# Mutating a minibinder against a 2'-5' RNA ligase superfamily protein

The target is a 2'-5' RNA ligase superfamily protein from Actinomycetes, or possibly one domain of it.

Target sequence: MSAELAQAVGDDERPLVVTLALDDVSQQRLDGLRRAHFPADRNHLPAHVTLFHALPGRRVRSVRHLLADAAQEVGSFDVRVGEVMRLGRGTALRLASGELEALHARLLSRLRTELGDDALTAQDRHRLRPHVTVQNKVDPARARALAERLEVEVSPWTARAAALELWRYDGGPWSPVETLHLPSP

Starting minibinder, 65 residues: DMSDDELFEAWADQLREKIEEQKKKVKELEKKAKKEGTEESKKLYRMAKAYLQYLKDALEIMENN

Predicted starting complex, target first:
Amino acid sequence: MSAELAQAVGDDERPLVVTLALDDVSQQRLDGLRRAHFPADRNHLPAHVTLFHALPGRRVRSVRHLLADAAQEVGSFDVRVGEVMRLGRGTALRLASGELEALHARLLSRLRTELGDDALTAQDRHRLRPHVTVQNKVDPARARALAERLEVEVSPWTARAAALELWRYDGGPWSPVETLHLPSP
Amino acid sequence: DMSDDELFEAWADQLREKIEEQKKKVKELEKKAKKEGTEESKKLYRMAKAYLQYLKDALEIMENN
Repeated sequence: MSAELAQAVGDDERPLVVTLALDDVSQQRLDGLRRAHFPADRNHLPAHVTLFHALPGRRVRSVRHLLADAAQEVGSFDVRVGEVMRLGRGTALRLASGELEALHARLLSRLRTELGDDALTAQDRHRLRPHVTVQNKVDPARARALAERLEVEVSPWTARAAALELWRYDGGPWSPVETLHLPSP
Repeated sequence: DMSDDELFEAWADQLREKIEEQKKKVKELEKKAKKEGTEESKKLYRMAKAYLQYLKDALEIMENN
């Protein structure tokens, strides 16, 4: 049974994505910004905070276990949101939290041990640059205009990190695999 | 000391290079599978195609989300 289950899970190569879920009020606010500014014909996702972009899909069981362990070790925490981050052809809001940095570094260390460095992309091996994209795939002038507006119009706020979420990339949209809640202290 | 968008583009370029190299491996393994016809050569070809698709998906995730 274990060998058959491992083989069946290992057949799905579609990449895994790990995101941080924020409190509902913050999520709704960020979703509103993304709906307003991301080109509608290219916007297949709600606002999201990505921690790992393309983990090997055949390793879903190992990734789930590592996430579950980390979630139990780290309770929910505050994250500062709202500094503008320029993406060239898009605009994002930056997140800042020492706890998020520590969580990401812990996960990365364990993923490297479990999966090996060659299973991780260069982006996923790098220290986290946490952000929520609200606009992408536009002309650079349009992106600069939004960034300048948001720098004036958005006052930074404190969000609450509530869960780690595991997704499978599905050709544009993402399919949910599991939500791993961060316990309240 | 790269800006955020320069760094993301450098990472995307690394994936594009890996994709081109993997395409060559897929073509090589396709030829071997046709010549040899063994289950092992066919399995290596299927694995190489799957990895190529993974690399393409990783690039898409990086650039479009």

The site spans strands, loops and helical segments. The binder's first helix lies against target M85, L87 and several residues from A122 to H131, while its second meets target P15, H53, A54 and Y169. Binding outcomes here are all inferred from computed structures, and none comes from measurement. Each mutant is compared with its parent, the best design so far.

## W to L at position 11 and M to W at position 62

Predicted affinity rises with these mutations, one in each helix. Binder L11 keeps the tryptophan's contacts with target A122, Q123 and H126 and adds a backbone hydrogen bond to Q123. Binder W62 reaches target H53 as well as Q123, and binder F8 gains target R129. A large ring may be more useful at 62 than at 11, although neither mutation is isolated. Both are carried forward.

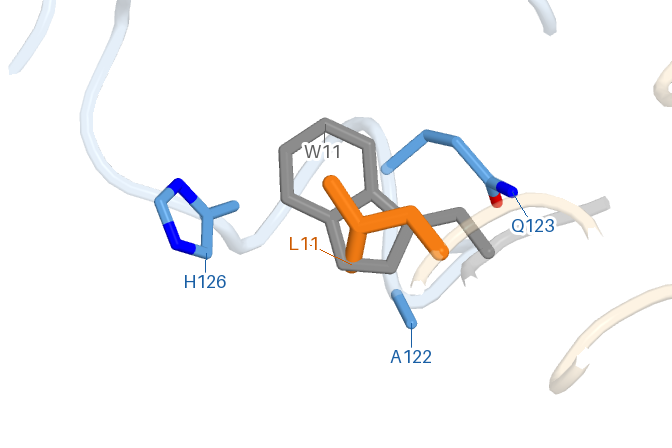
W to L at position 11, with the old side chain gray, the new one orange and target A122, Q123 and H126 blue. These views use one predicted model apiece and draw its polar contacts as dashes; a bond that most other predictions lack is treated as absent in the text.

## L to Q at position 15, Y to K at position 51 and E to G at position 63

This mutant ranks far lower and is discarded. It cannot be placed reliably on the target. In the parent, binder L15 rests against target Q123, binder E63 makes a backbone hydrogen bond to target K137, and binder Y51 has no consistent partner. Losing hydrophobic side chains and adding a flexible glycine may destabilize the helices.

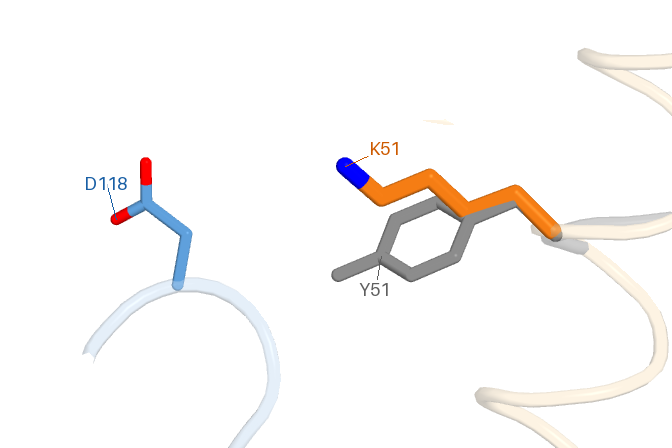
Y to K at position 51 near target D118, with the mutant superposed on the parent's pose.

## M to E at position 47, A to V at position 50 and Y to F at position 54

These second-helix mutations increase predicted affinity, and all pass into the new parent. Without its hydroxyl, binder residue 54 loses a hydrogen bond to the target A54 backbone and contact with T121, but keeps target P15 and A54 and gains L55. This nonpolar patch plausibly suits a plain ring. Binder V50 touches target E13, as alanine does, and position 47 stays off the interface, though either could contribute.

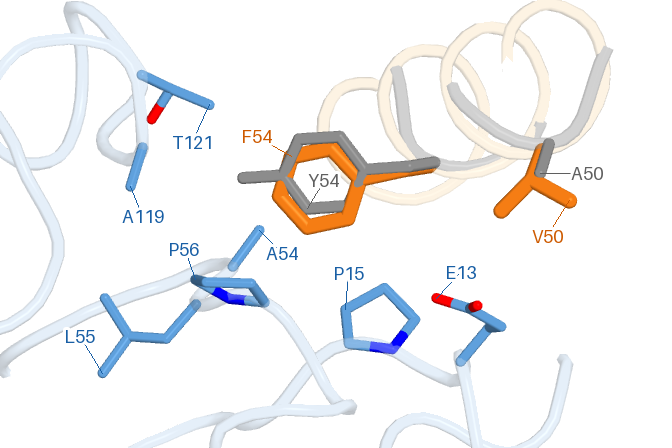
Y to F at position 54 and A to V at position 50, with target E13, P15, A54 and L55.

## S to T at position 3 and I to L at position 61

Predicted affinity holds steady, and the parent stays. Either residue at binder loop position 3 only grazes target R129. Binder L61 keeps target Y169 while exchanging P15 and H53 for V17, A54 and W174, suggesting that this hydrophobic surface accommodates either isomer.

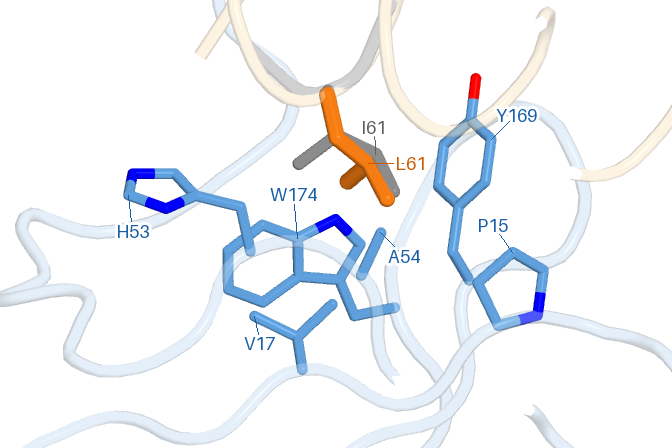
I to L at position 61 among target P15, V17, H53, A54, Y169 and W174.

## L to Q at position 11 and E to L at position 60

The mutant ranks about level with the parent and is not retained. Binder Q11 hydrogen-bonds to target Q123 and H126 but leaves A122, and binder Q14 also bonds to Q123. Meanwhile, binder position 60 loses most of its contact with target Y169, and the salt bridge from binder D4 to target R129 disappears, along with some nearby packing. The gains and losses may cancel.

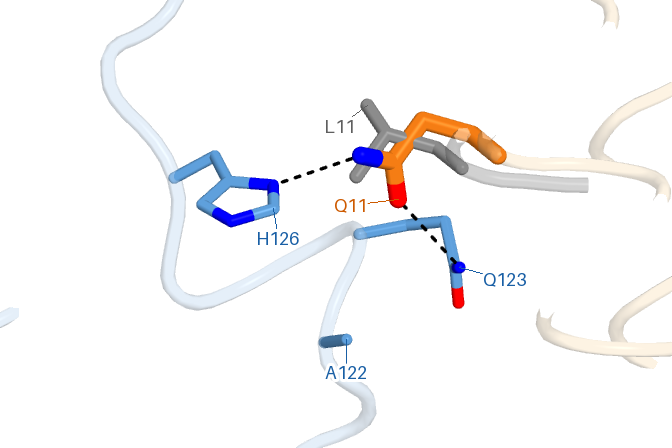
L to Q at position 11 beside target A122, Q123 and H126.

## Y to N at position 51, F to M at position 54 and W to H at position 62

Predicted affinity falls sharply, so the parent stands. Binder M54 keeps only target P15, binder H62 hydrogen-bonds to target Q123 but loses H53, and binder N51 drops a marginal contact with target D118. On the other helix, binder F8 loses target M85, L87 and R129. Removing the large rings together seems to loosen both helices' fit.

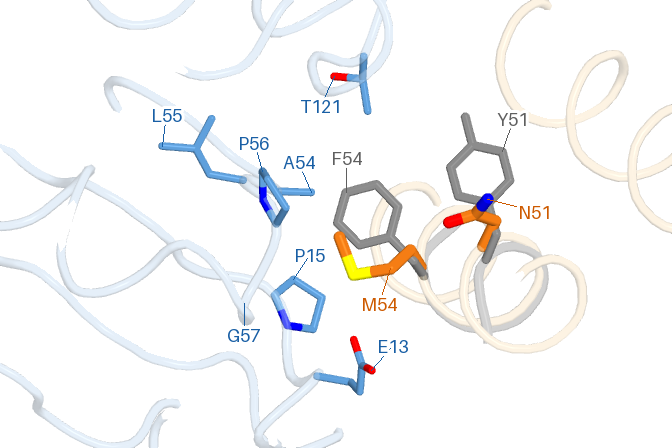
F to M at position 54 and Y to N at position 51, with target P15, A54 and L55.

## D to T at position 1, L to M at position 11 and F to L at position 54

This combination ranks lower and is dropped. Binder T1 loses only a glancing contact with target R129, and binder M11 keeps target Q123 and H126, though not A122. Binder L54 touches target P56 instead of P15, A54 and L55, and binder I61 also loses target P15. Poorer coverage of that patch is a likely cause, but is not isolated.

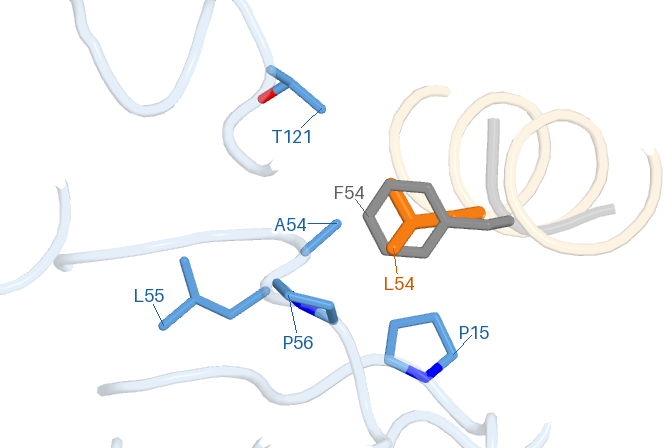
F to L at position 54 near target P15, A54, L55 and P56.

## L to Y at position 7 and D to N at position 57

There is little change in predicted affinity, and neither mutation is kept. Binder Y7 stays against target R129 and trades H126 for a hydrogen bond to the R127 backbone. Binder N57 meets target P15 and Y169 just as aspartate does, so the charge there appears dispensable.

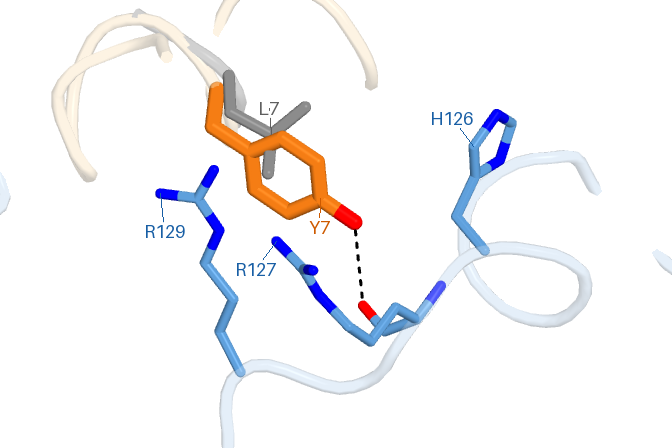
L to Y at position 7 with target H126, R127 and R129.

## D to A at position 5 and N to S at position 65

The ranking is essentially unchanged, leaving the parent in place. Binder A5 still touches target L87, a nonpolar contact that should need no carboxylate. At the binder's end, S65 replaces packing against target H48 and W174 with a backbone hydrogen bond to T133.

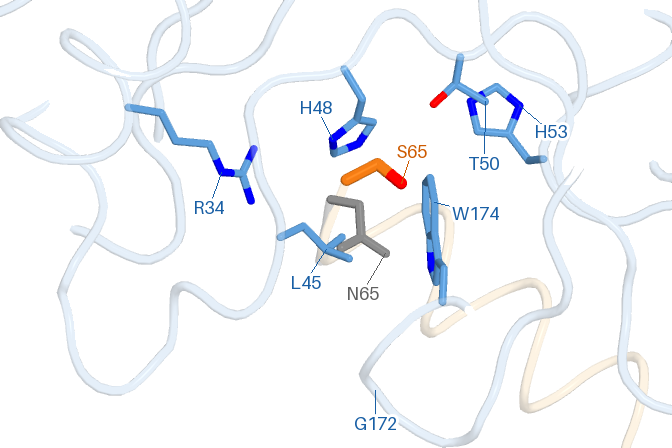
N to S at position 65 near target H48, H53 and W174.

## D to E at position 4, L to K at position 7 and A to V at position 12

A large decrease in predicted affinity rules out these first-helix mutations. Binder E4 pairs with target R127, giving up aspartate's salt bridges to R94 and R129 and its contact with M85. Binder K7 merely brushes target H126, binder D5 and F8 leave the target's M85 and L87 patch, and position 12 remains peripheral. The longer acid, or a lysine near target arginines, may displace the helix.

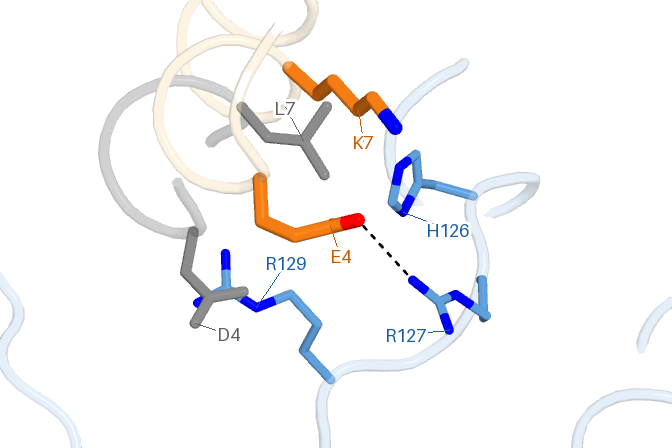
D to E at position 4 and L to K at position 7 near target H126, R127 and R129, with the parent superposed on the mutant's pose.

## L to K at position 7, F to Y at position 8 and F to M at position 54

The mutant ranks much lower, and the parent remains. Binder K7 puts a positive charge close to target R129, binder Y8 loses target L87 and R129, and binder M54 has no stable contact. Charge repulsion and the vacated nonpolar patch are both plausible causes, since K7 and M54 each appear in an earlier steep decline.

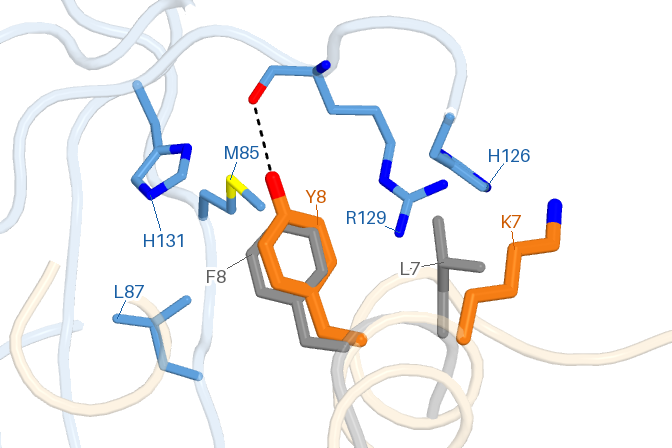
F to Y at position 8 and L to K at position 7, with target M85, L87, H126, R129 and H131.

## A to S at position 12, Q to M at position 14 and E to I at position 60

Predicted affinity scarcely moves, and nothing is carried forward. Binder S12 stays at the margin, binder M14 makes fuller contact with target A122, and binder I60 largely withdraws from target Y169. These positions seem to tolerate changes in polarity.

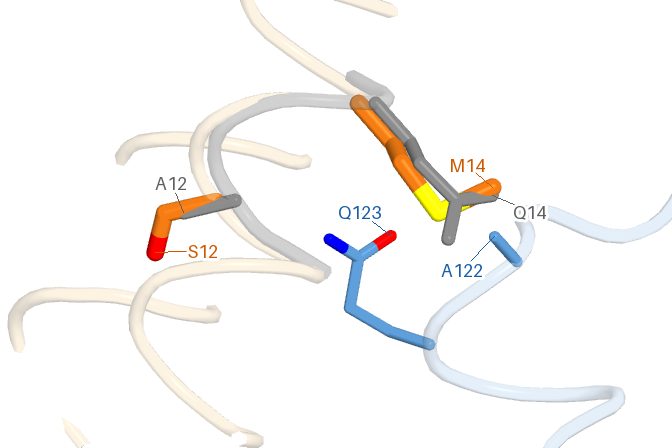
Q to M at position 14 and A to S at position 12 beside target A122 and Q123.

## F to N at position 8, W to Q at position 62 and E to K at position 63

Predicted affinity decreases greatly, and the mutant is rejected. No dependable binding arrangement emerges, so new contacts cannot explain the result. The mutations remove the rings that meet target M85, L87 and H53 in the parent, and reverse the charge of binder E63, which makes a backbone hydrogen bond to target N136.

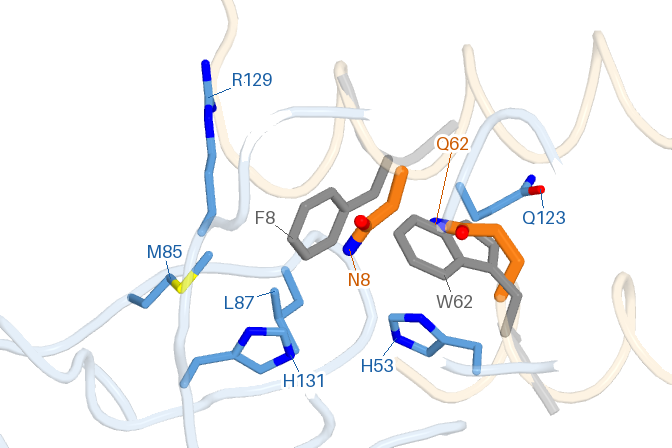
F to N at position 8 and W to Q at position 62 near target H53, M85, L87 and Q123, with the mutant superposed on the parent's pose.

## D to A at position 5 and F to N at position 8

This pair ranks about the same as the parent, which is kept. Binder A5 retains target L87. Binder N8 replaces the ring's broad packing with a hydrogen bond to target R129, and binder Q53 gains target V9. Binder F8 is therefore replaceable here, which points toward position 62, position 63 or a combined effect in the preceding mutant.

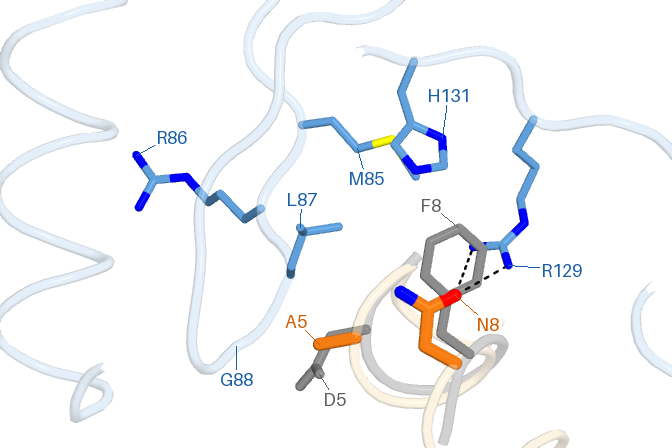
F to N at position 8 and D to A at position 5, with target M85, L87, R129 and H131.

## L to M at position 15 and E to Q at position 63

No clear shift in predicted affinity follows, and the parent stays. Binder M15 keeps target Q123 and adds T121. Binder Q63 preserves the backbone hydrogen bond to target N136, which apparently needs no negative charge.

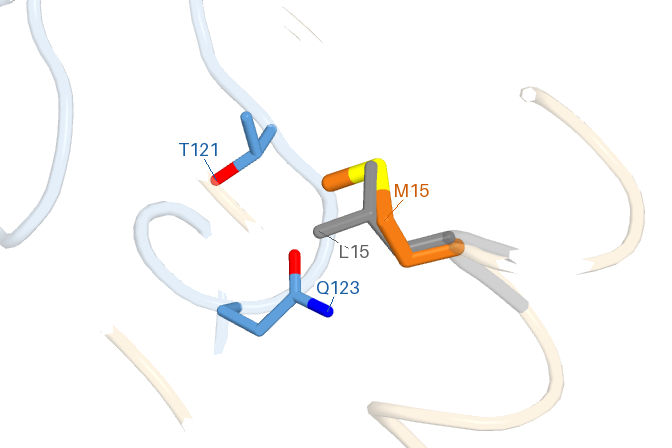
L to M at position 15 beside target T121 and Q123.

## What the target wants from a binder

The best design ranks far higher than the start and has a confidently predicted interface. It carries W to L at position 11, M to E at 47, A to V at 50, Y to F at 54 and M to W at 62.

Final sequence: DMSDDELFEALADQLREKIEEQKKKVKELEKKAKKEGTEESKKLYREAKVYLQFLKDALEIWENN

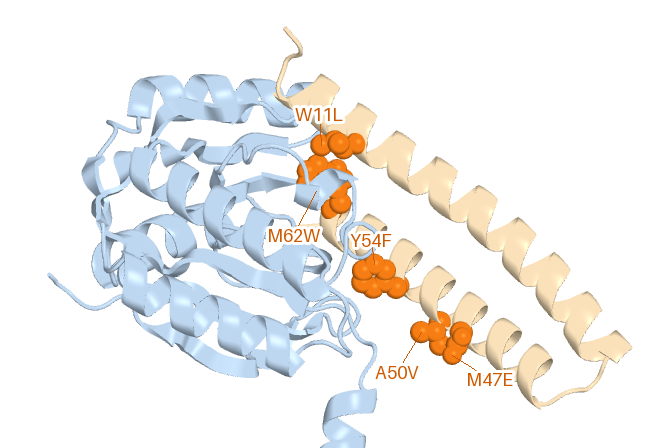
The final complex, with the target pale blue, the binder pale orange and mutated side chains as orange spheres.

Because mutations always come in groups, preferences at single positions are inferences. On the binder's second helix, the predictions favor phenylalanine at 54 against target P15, A54 and L55, tryptophan at 62 against target H53 and Q123, and isoleucine or leucine at 61 beside target Y169. On the first helix, they favor aspartate at 4 near target R94 and R129, an uncharged leucine or tyrosine at 7, and leucine or glutamine at 11 beside target Q123.

Binder positions 5, 14, 57, 60 and 65 appear permissive, and even the well-packed F8 can give way to asparagine. The predictions disfavor combinations that put methionine or leucine at 54, lysine at 7, or glycine or lysine at 63, and those that replace binder Y51 or W62 with more polar residues.